Target, an HK97 gp10 family phage protein: MSIVQIDSLADAINQELSLYSASVTKKTKSNVDKVSKEVDEEIKKHITFKQPTGKYVKAFRINNSYEGPFTKRKTWHVKSPYYRLTHLLEKGHALAGGGRTKAYPHIKYGEDLAKKRMEQLTKEAVQGD

Starting binder, a 125-residue nanobody: QVQLVESGGGSVQAGGSLRLSCAASGSTFSILMMGWFRQAPGKEREGVAALTRLIGMTYYADSVKGRFTVSLDNAKNTVYLQMNSLKPEDTALYYCAALVDISDDPDTPVYLHYWGQGTQVTVSA

This is the structural model for those sequences.
């Protein structure tokens, strides 16, 4: 796992929400921007391995992957060449001579936060303030 | 392809020190980890120390923590193992190893392992 998607809900749900308010659409898109930053910070919080140079964290990126009339998606990822480390760090690896490198889950916490926060903030946007 | 050549083995009295070197050549840019394994007569091969090339993160076996230090010279593609406070139970054939990812797909790594021929370390009482 090398990426985290931050998505403003399924298209069918967003289409229904847009029939009721352009304000809800605007809020849900703004929430994608907000949560994408929260994901980046949450992943950084869960880094427990030592980083002598900080190059791995400096390689974190957030891209605008899609924006349509009713929906928005941002993607958190690790840029080249450091993305090759994500699986090794997240899951560990069986050593050819025996044993296994320790796993350091960090990206999973960002994924879990994205799901939880988008659900929460979408409910708030639909209910109004 | 990656080739690994170890050096620096030898005999030393207990409490002494040795420094092993492993020079990598070939397609070294694809190396993710380099490290050291050892095998004593009648025992299974065990991991000793390793590091990630791109970020310098280190791993140590419990039996060597505080005594051994792994390091990398990126300019020379050479990994070192500084072995201090050596004990007779450290006697073994020491191998350098490299982990390479040949995949273009970030979600599906394909790992290959490369080994050196080994260098003997003998610690006498």
């Amino acid at each position: 796992m090398s990426i985290v998607q931050i998505d403003s809900l399924a298209d069918a749900i967003n289409q229904e929400l847009s029939l009721y308010s352009a304000s809800v659409t605007k809020k849900t898109k703004s929430n994608v921007d907000k949560v994408s930053k929260e994901v980046d910070e949450e992943i950084k919080k869960h880094i427990t391995f030592k980083q002598p140079t900080g190059k791995y964290v400096k390689a974190f990126r957030i891209n605008n992957s899609y924006e349509g009339p009713f929906t928005k998606r941002k993607t958190w990822h690790v840029k080249s060449p450091y993305y090759r480390l994500t699986h090794l760090l997240e899951k560990g690896h069986a050593l050819a001579g025996g044993g296994r490198t320790k796993a350091y889950p960090h990206i999973k916490y960002g994924e879990d936060l994205a799901k939880k926060r988008m659900e929460q903030l979408t409910k708030e946007a639909v209910q109004g303030d | 392809q990656v080739q690994l050549v170890e050096s620096g083995g030898g005999s030393v009295q207990a409490g002494g020190s040795l420094r092993l070197s492993c020079a990598a050549s070939g397609s070294t840019f694809s190396i993710l980890m380099m490290g050291w394994f050892r095998q004593a007569p009648g025992k299974e091969r065990e991991g000793v120390a390793a590091l990630t090339r791109l970020i310098g993160m280190t791993y140590y076996a419990d039996s060597v923590k505080g005594r051994f230090t792994v390091s990398l010279d990126n300019a020379k593609n050479t990994v070192y193992l500084q072995m201090n406070s050596l004990k007779p139970e450290d006697t073994a054939l020491y191998y350098c190893a490299a982990l390479v990812d040949i995949s273009d797909d970030p979600d599906t790594p394909v790992y290959l392992h490369y080994w050196g021929q080994g260098t003997q370390v003998t610690v006498s009482a």

The site combined a helical stretch of the target, including Y82, R84, L85, H87, L88 and L89, with loop residues such as F49, H93, L95 and Y104. The nanobody's CDR2 lay against target Y82, L85 and F49, while its CDR3 ran past target R84, H87 and H93. Numbering is sequential along each chain and does not follow an antibody scheme. All structures and effects on binding were computed by a predictive model, and none was measured.

## Step 1: M33R and Y111R

Two arginines replaced binder M33 in CDR1, which rested against target L88 and T101, and Y111 in CDR3, which lay against target H87 and H93. The pair was predicted to be deleterious, so the starting design remained the parent, the design on which further edits were made. The variant could not be placed reliably on the target. Long, charged side chains may have suited these partly nonpolar surfaces poorly, but neither edit was tested alone.

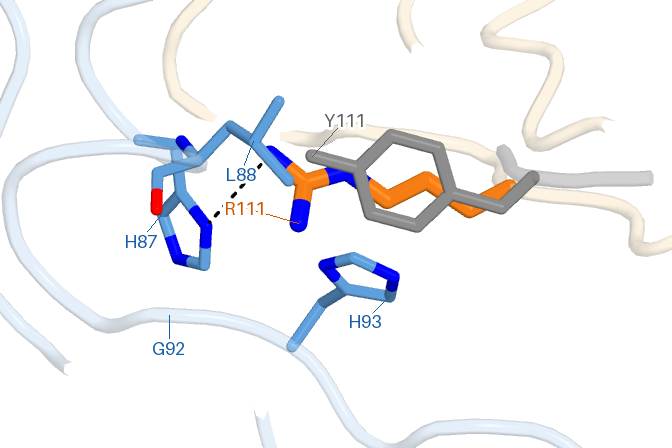
Binder edit Y111R near target H87, L88, G92 and H93, with the old side chain in gray, the new one in orange and target residues in blue. These views use one predicted model apiece and draw its polar contacts as dashes; a bond that most other predictions lack is treated as absent in the text.

## Step 2: T108V

Binder T108, in CDR3, had no consistent contact with the target. Exchanging its hydroxyl for a methyl group was predicted to be neutral, and the edit was not kept. Valine found no steady partner either, which probably explains the indifference.

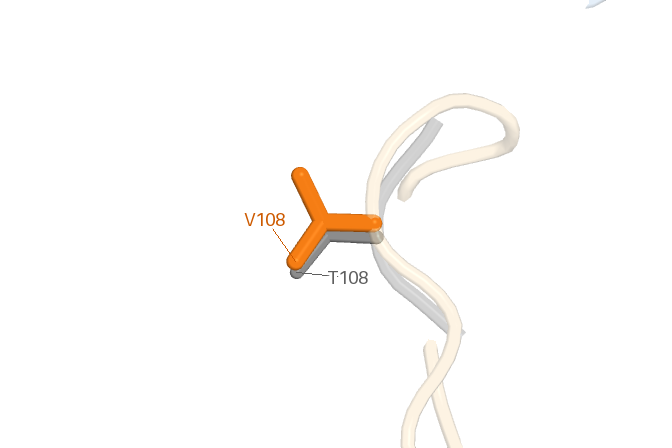
Binder edit T108V, with no target residue close enough to be drawn.

## Step 3: M57L and Y59E

In CDR2, binder M57 touched target F49, L89 and Y104, and binder Y59 leaned on target T101. With leucine and glutamate in their places, the modelled interaction got stronger, and this design became the parent.

L57 kept target F49 and Y104 and exchanged L89 for K50, while E59 formed a hydrogen bond to target Y104. Elsewhere, binder L32 and L99 both reached target L88 and binder P106 met target S2, although binder F37 lost target G97. A carboxylate is a good acceptor for a tyrosine hydroxyl, and leucine preserves nonpolar contact with aromatic rings. Either could have contributed, as could the added contact around target L88.

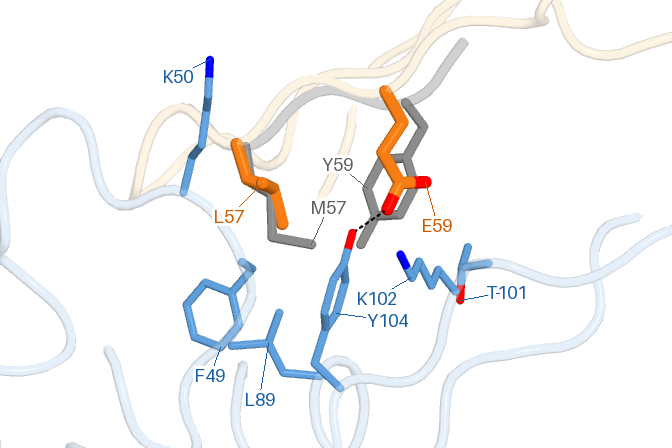
Binder edits M57L and Y59E among target F49, K50, L89, T101, K102 and Y104.

## Step 4: T52F

Phenylalanine replaced binder T52, a small CDR2 residue that sat against target L85. This single edit came out ahead in the prediction and was carried forward. The ring contacted target L88 and L89 instead of L85. It most likely covered these helical leucines with a broad hydrophobic surface that threonine was too short to supply.

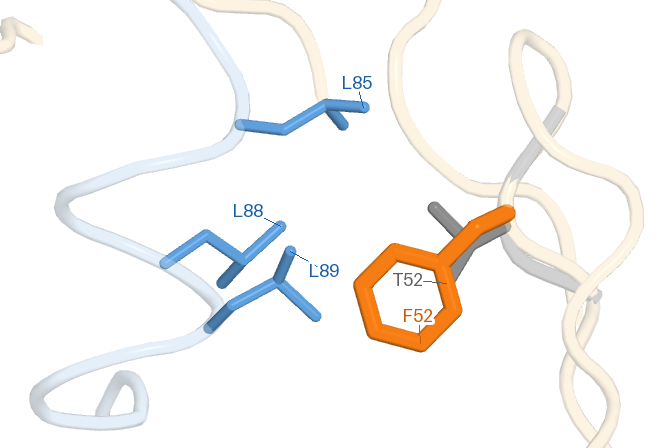
Binder edit T52F beside target L85, L88 and L89.

## Step 5: F52T and H113L

This step returned binder F52, the partner of target L88 and L89, to threonine. It also put leucine at CDR3 H113, which had hydrogen-bonded to target H93 and rested against H93 and A96. Predicted affinity was lower, and the parent stood.

T52 went back to target L85, and L113 only grazed target L95 and A96. Undoing the previous gain could account for the decline, so the effect of H113L itself remained unclear.

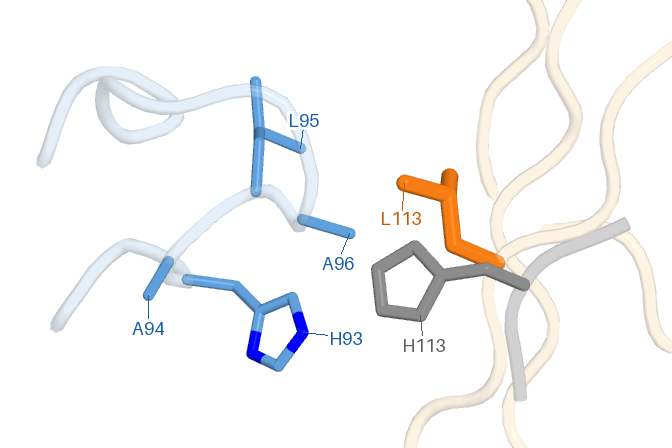
Binder edit H113L beside target H93, A94, L95 and A96.

## Step 6: M33D and L54W

Binder M33, then touching target T101, became aspartate, and CDR2 L54, nestled against target P81, Y82 and L85, became tryptophan. The combination was computed to be strongly unfavorable and was dropped. No dependable bound arrangement emerged. A charge near target L88 could have been costly to bury, or the indole too bulky for the space leucine had filled.

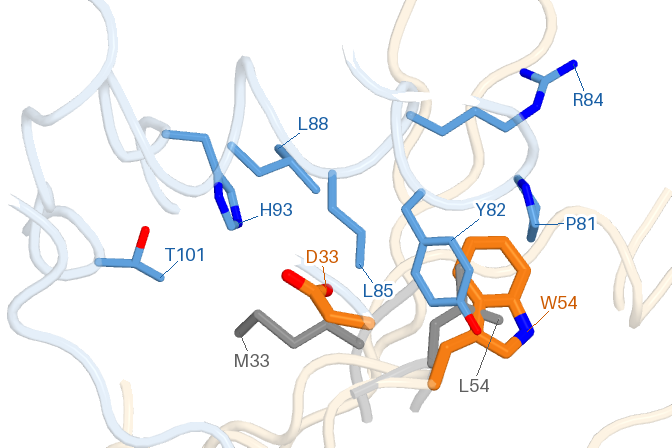
Binder edits L54W and M33D, with target residues including P81, Y82, L85, L88 and T101.

## Step 7: D101A and Y111K

Binder D101 in CDR3 held target R84 through a salt bridge and a backbone hydrogen bond. Binder Y111 lay against target H87 and H93 and hydrogen-bonded to the backbone of L88. Changing them to alanine and lysine put the design behind in the prediction, and neither edit was retained.

A101 had no stable contact, K111 kept only target H93, and the backbone hydrogen bond from binder S103 to target R84 also disappeared. Losing the charge pair and losing the aromatic ring were both plausible costs, though their shares could not be separated.

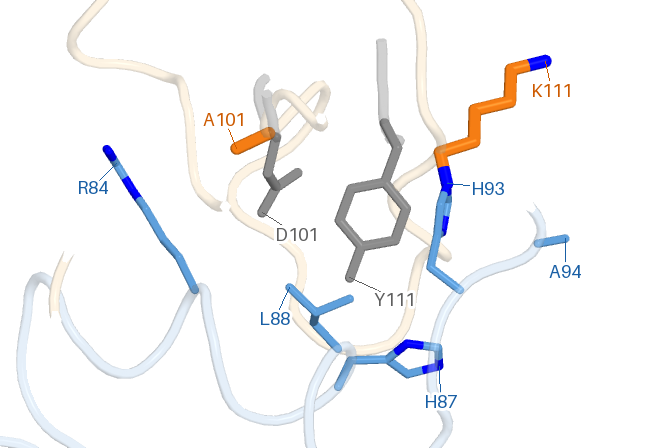
Binder edits Y111K and D101A near target R84, H87, L88, H93 and A94.

## Step 8: F52N

The ring of binder F52, which covered target L88 and L89, was exchanged for a small polar amide. The modelled interaction got much weaker, so phenylalanine stayed. N52 merely brushed target L85, and a new hydrogen bond from binder H113 to the backbone of target A96 did not compensate. Together with step 4, this suggested that the leucine patch rewarded a large hydrophobic partner.

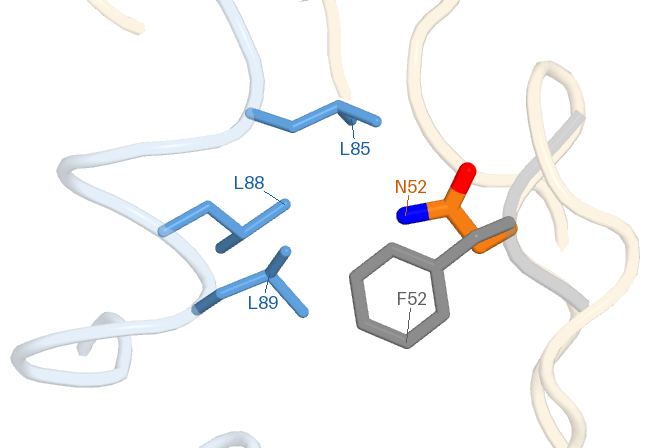
Binder edit F52N beside target L85, L88 and L89.

## Step 9: E59F, P106S, Y111V and H113S

Four binder residues changed together. E59 had hydrogen-bonded to target Y104, P106 in CDR3 had sat against target Y83, and Y111 and H113 had both engaged target H93 and residues nearby. The set was predicted to be highly deleterious and was discarded. The model gave no trustworthy placement from which to read new contacts. Disturbing several parts of the interface at once was a likely cause, with no single edit identifiable as responsible.

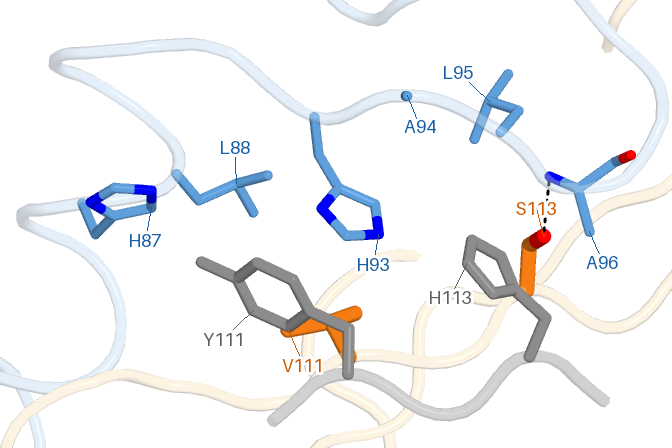
Binder edits H113S and Y111V near target H87, L88 and H93 through A96.

## Step 10: D107Y

Binder D107 in CDR3 hydrogen-bonded to the target's N-terminus, at the backbone of M1 and S2 and the side chain of S2. Tyrosine left predicted affinity about the same, and the parent was unchanged. Y107 lay against target M1 and I3, so nonpolar contact may have roughly offset the lost hydrogen bonds.

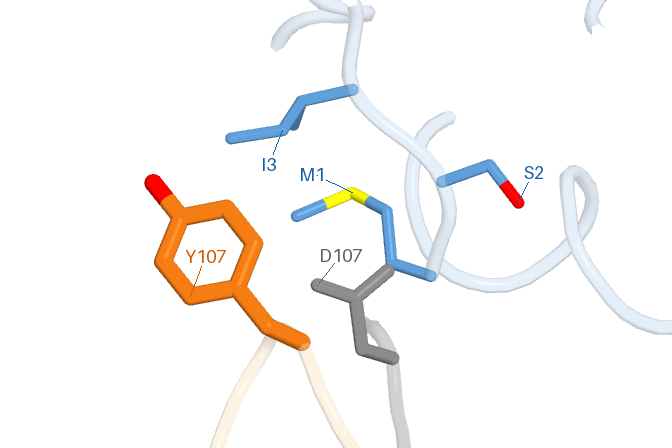
Binder edit D107Y beside target M1, S2 and I3.

## Step 11: G56K, L57Q, D104Y and P106S

In CDR2, binder G56 had skimmed target P52, and L57 had contacted target F49, K50 and Y104. In CDR3, binder D104 had formed a salt bridge with target R84, and P106 had met target Y83. With all four replaced, the design came out far behind in the prediction and was set aside.

Its position on the target was too uncertain to interpret. Possible costs included the loss of glycine's backbone freedom, a polar group at position 57 and the removal of an acidic partner for target R84.

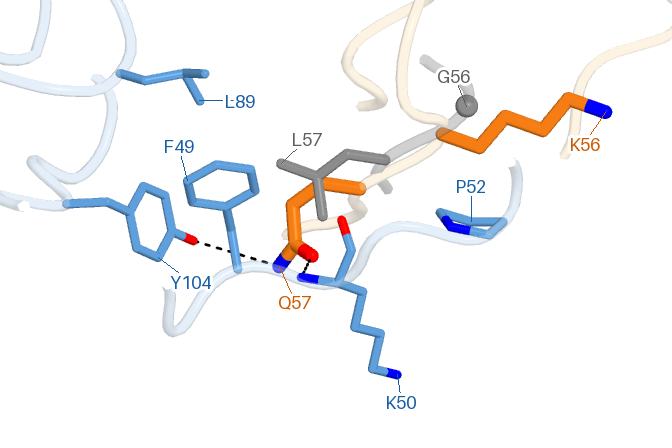
Binder edits L57Q and G56K near target F49, K50, P52, L89 and Y104.

## Step 12: P109A and H113F

Alanine replaced binder P109, a CDR3 neighbor of target H87, and phenylalanine replaced H113, which touched target H93 and A96. The result was computed to be unfavorable, and the parent was kept.

A109 still reached target H87. F113 contacted target H93 and L95 but lacked histidine's hydrogen bond, and binder D107 lost part of its bonding to the target's N-terminus. Those losses, or a more flexible CDR3 without the proline, may have outweighed the new contact.

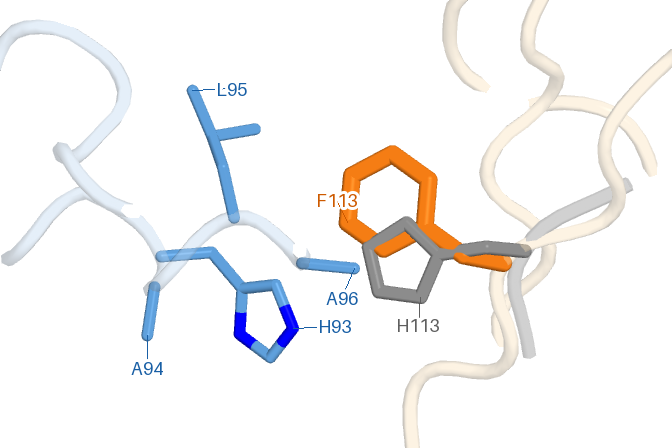
Binder edit H113F beside target H93, A94, L95 and A96.

## Step 13: L57S, D104S, P106G and D107E

These edits shortened binder L57, which faced target F49, K50 and Y104, and removed the charge of binder D104, which paired with target R84. They also took away the P106 ring beside target Y83 and lengthened D107 at the target's N-terminus. The modelled interaction got weaker, and none was carried forward.

S57 hydrogen-bonded to the backbone of target K50 but left the aromatic rings, and binder S104 made a backbone hydrogen bond to target R84 in place of the salt bridge. G106 made only glancing contact, and E107 had no lasting partner. The new hydrogen bonds apparently did not repay what was lost.

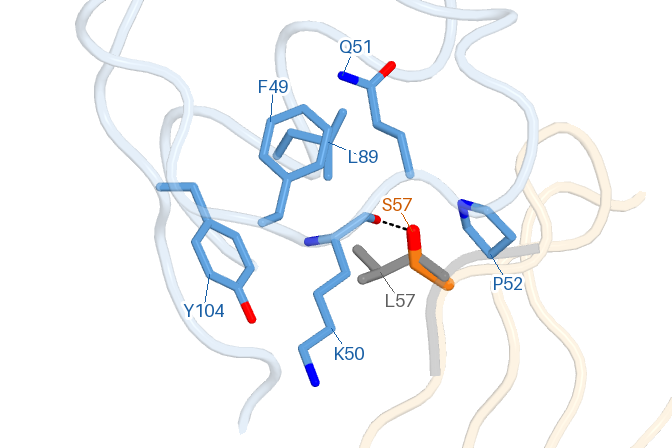
Binder edit L57S among target F49, K50, Q51, P52, L89 and Y104.

## Step 14: F29S, M33V, D107Y and H113I

In CDR1, binder F29 had no regular target contact and M33 touched target T101. In CDR3, D107 was hydrogen-bonded to target M1 and S2, and H113 to target H93. Together the four edits were predicted to be beneficial, and all passed into the new parent.

S29 stayed out of contact, V33 lightly touched target L88, Y107 rested on target I3, and I113 met target L95. Pairing nonpolar side chains with I3 and L95 may have helped. However, D107Y alone had been neutral and the other edits were never isolated, so the contacts did not clearly explain the gain.

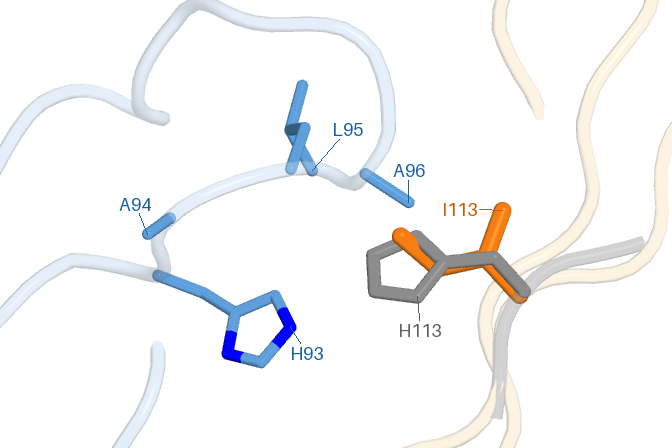
Binder edit H113I beside target H93, A94, L95 and A96.

## Step 15: L54F and P106Y

Aromatic residues replaced binder L54, which contacted target P81, Y82 and L85, and P106, which contacted target Y83. Predicted affinity was lower, and both edits were rejected.

F54 kept target Y82 and L85 but lost P81. Y106 retained target Y83 and added M1 and I3, with a hydrogen bond between its backbone and that of M1. Meanwhile, binder Y107 lost target I3 and binder S103 lost its backbone bond to target R84. The new tyrosine may have displaced useful contacts, or phenylalanine may have fitted less well than leucine.

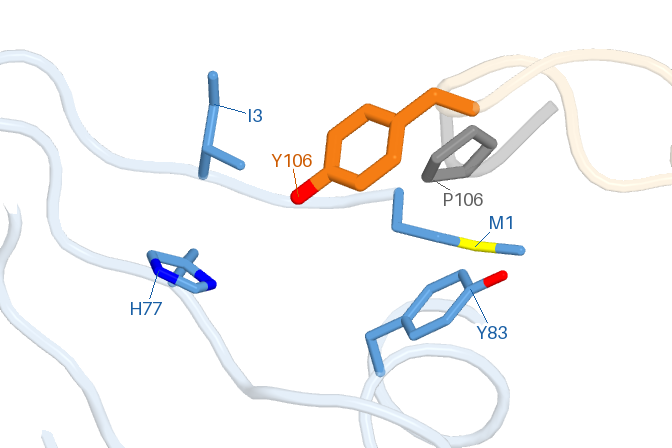
Binder edit P106Y near target M1, I3, H77 and Y83.

## The final design and what the target favors

The best design came from step 14: QVQLVESGGGSVQAGGSLRLSCAASGSTSSILVMGWFRQAPGKEREGVAALFRLIGLTEYADSVKGRFTVSLDNAKNTVYLQMNSLKPEDTALYYCAALVDISDDPYTPVYLIYWGQGTQVTVSA

It carried F29S, M33V, T52F, M57L, Y59E, D107Y and H113I. It came out far ahead of the start in the prediction, with moderate confidence in the modelled interface.

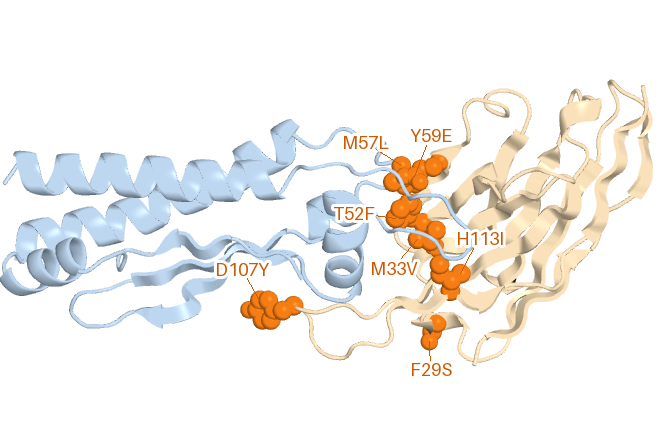
The whole final complex, with the target in pale blue, the binder in pale orange and side chains that differ from the start as orange spheres.

Above all, the predictions favored a large hydrophobic side chain at binder position 52, over target L88 and L89, where single edits showed phenylalanine ahead of both threonine and asparagine. Binder L32, L54 and I55 extended that nonpolar cover around target L85. Evidence from combined edits supported leucine at 57 against target F49 and Y104, with glutamate at 59 bonding to that tyrosine.

In CDR3, the favored designs kept acidic D101 and D104 near target R84, prolines at 106 and 109 against target Y83 and H87, and aromatic Y111 across target H87, L88 and H93. Binder position 107 accepted aspartate or tyrosine. Position 113 accommodated histidine facing target H93 or isoleucine facing L95, but leucine and phenylalanine appeared only in losing combinations, so no general preference for hydrophobicity was established there.

The predictions argued most directly against small polar residues at binder position 52. More tentatively, because those edits came in groups, they disfavored charge at 33, bulky aromatics at 54, polar residues at 57, replacing Y111 or the CDR3 prolines, and removing the acidic partners of target R84.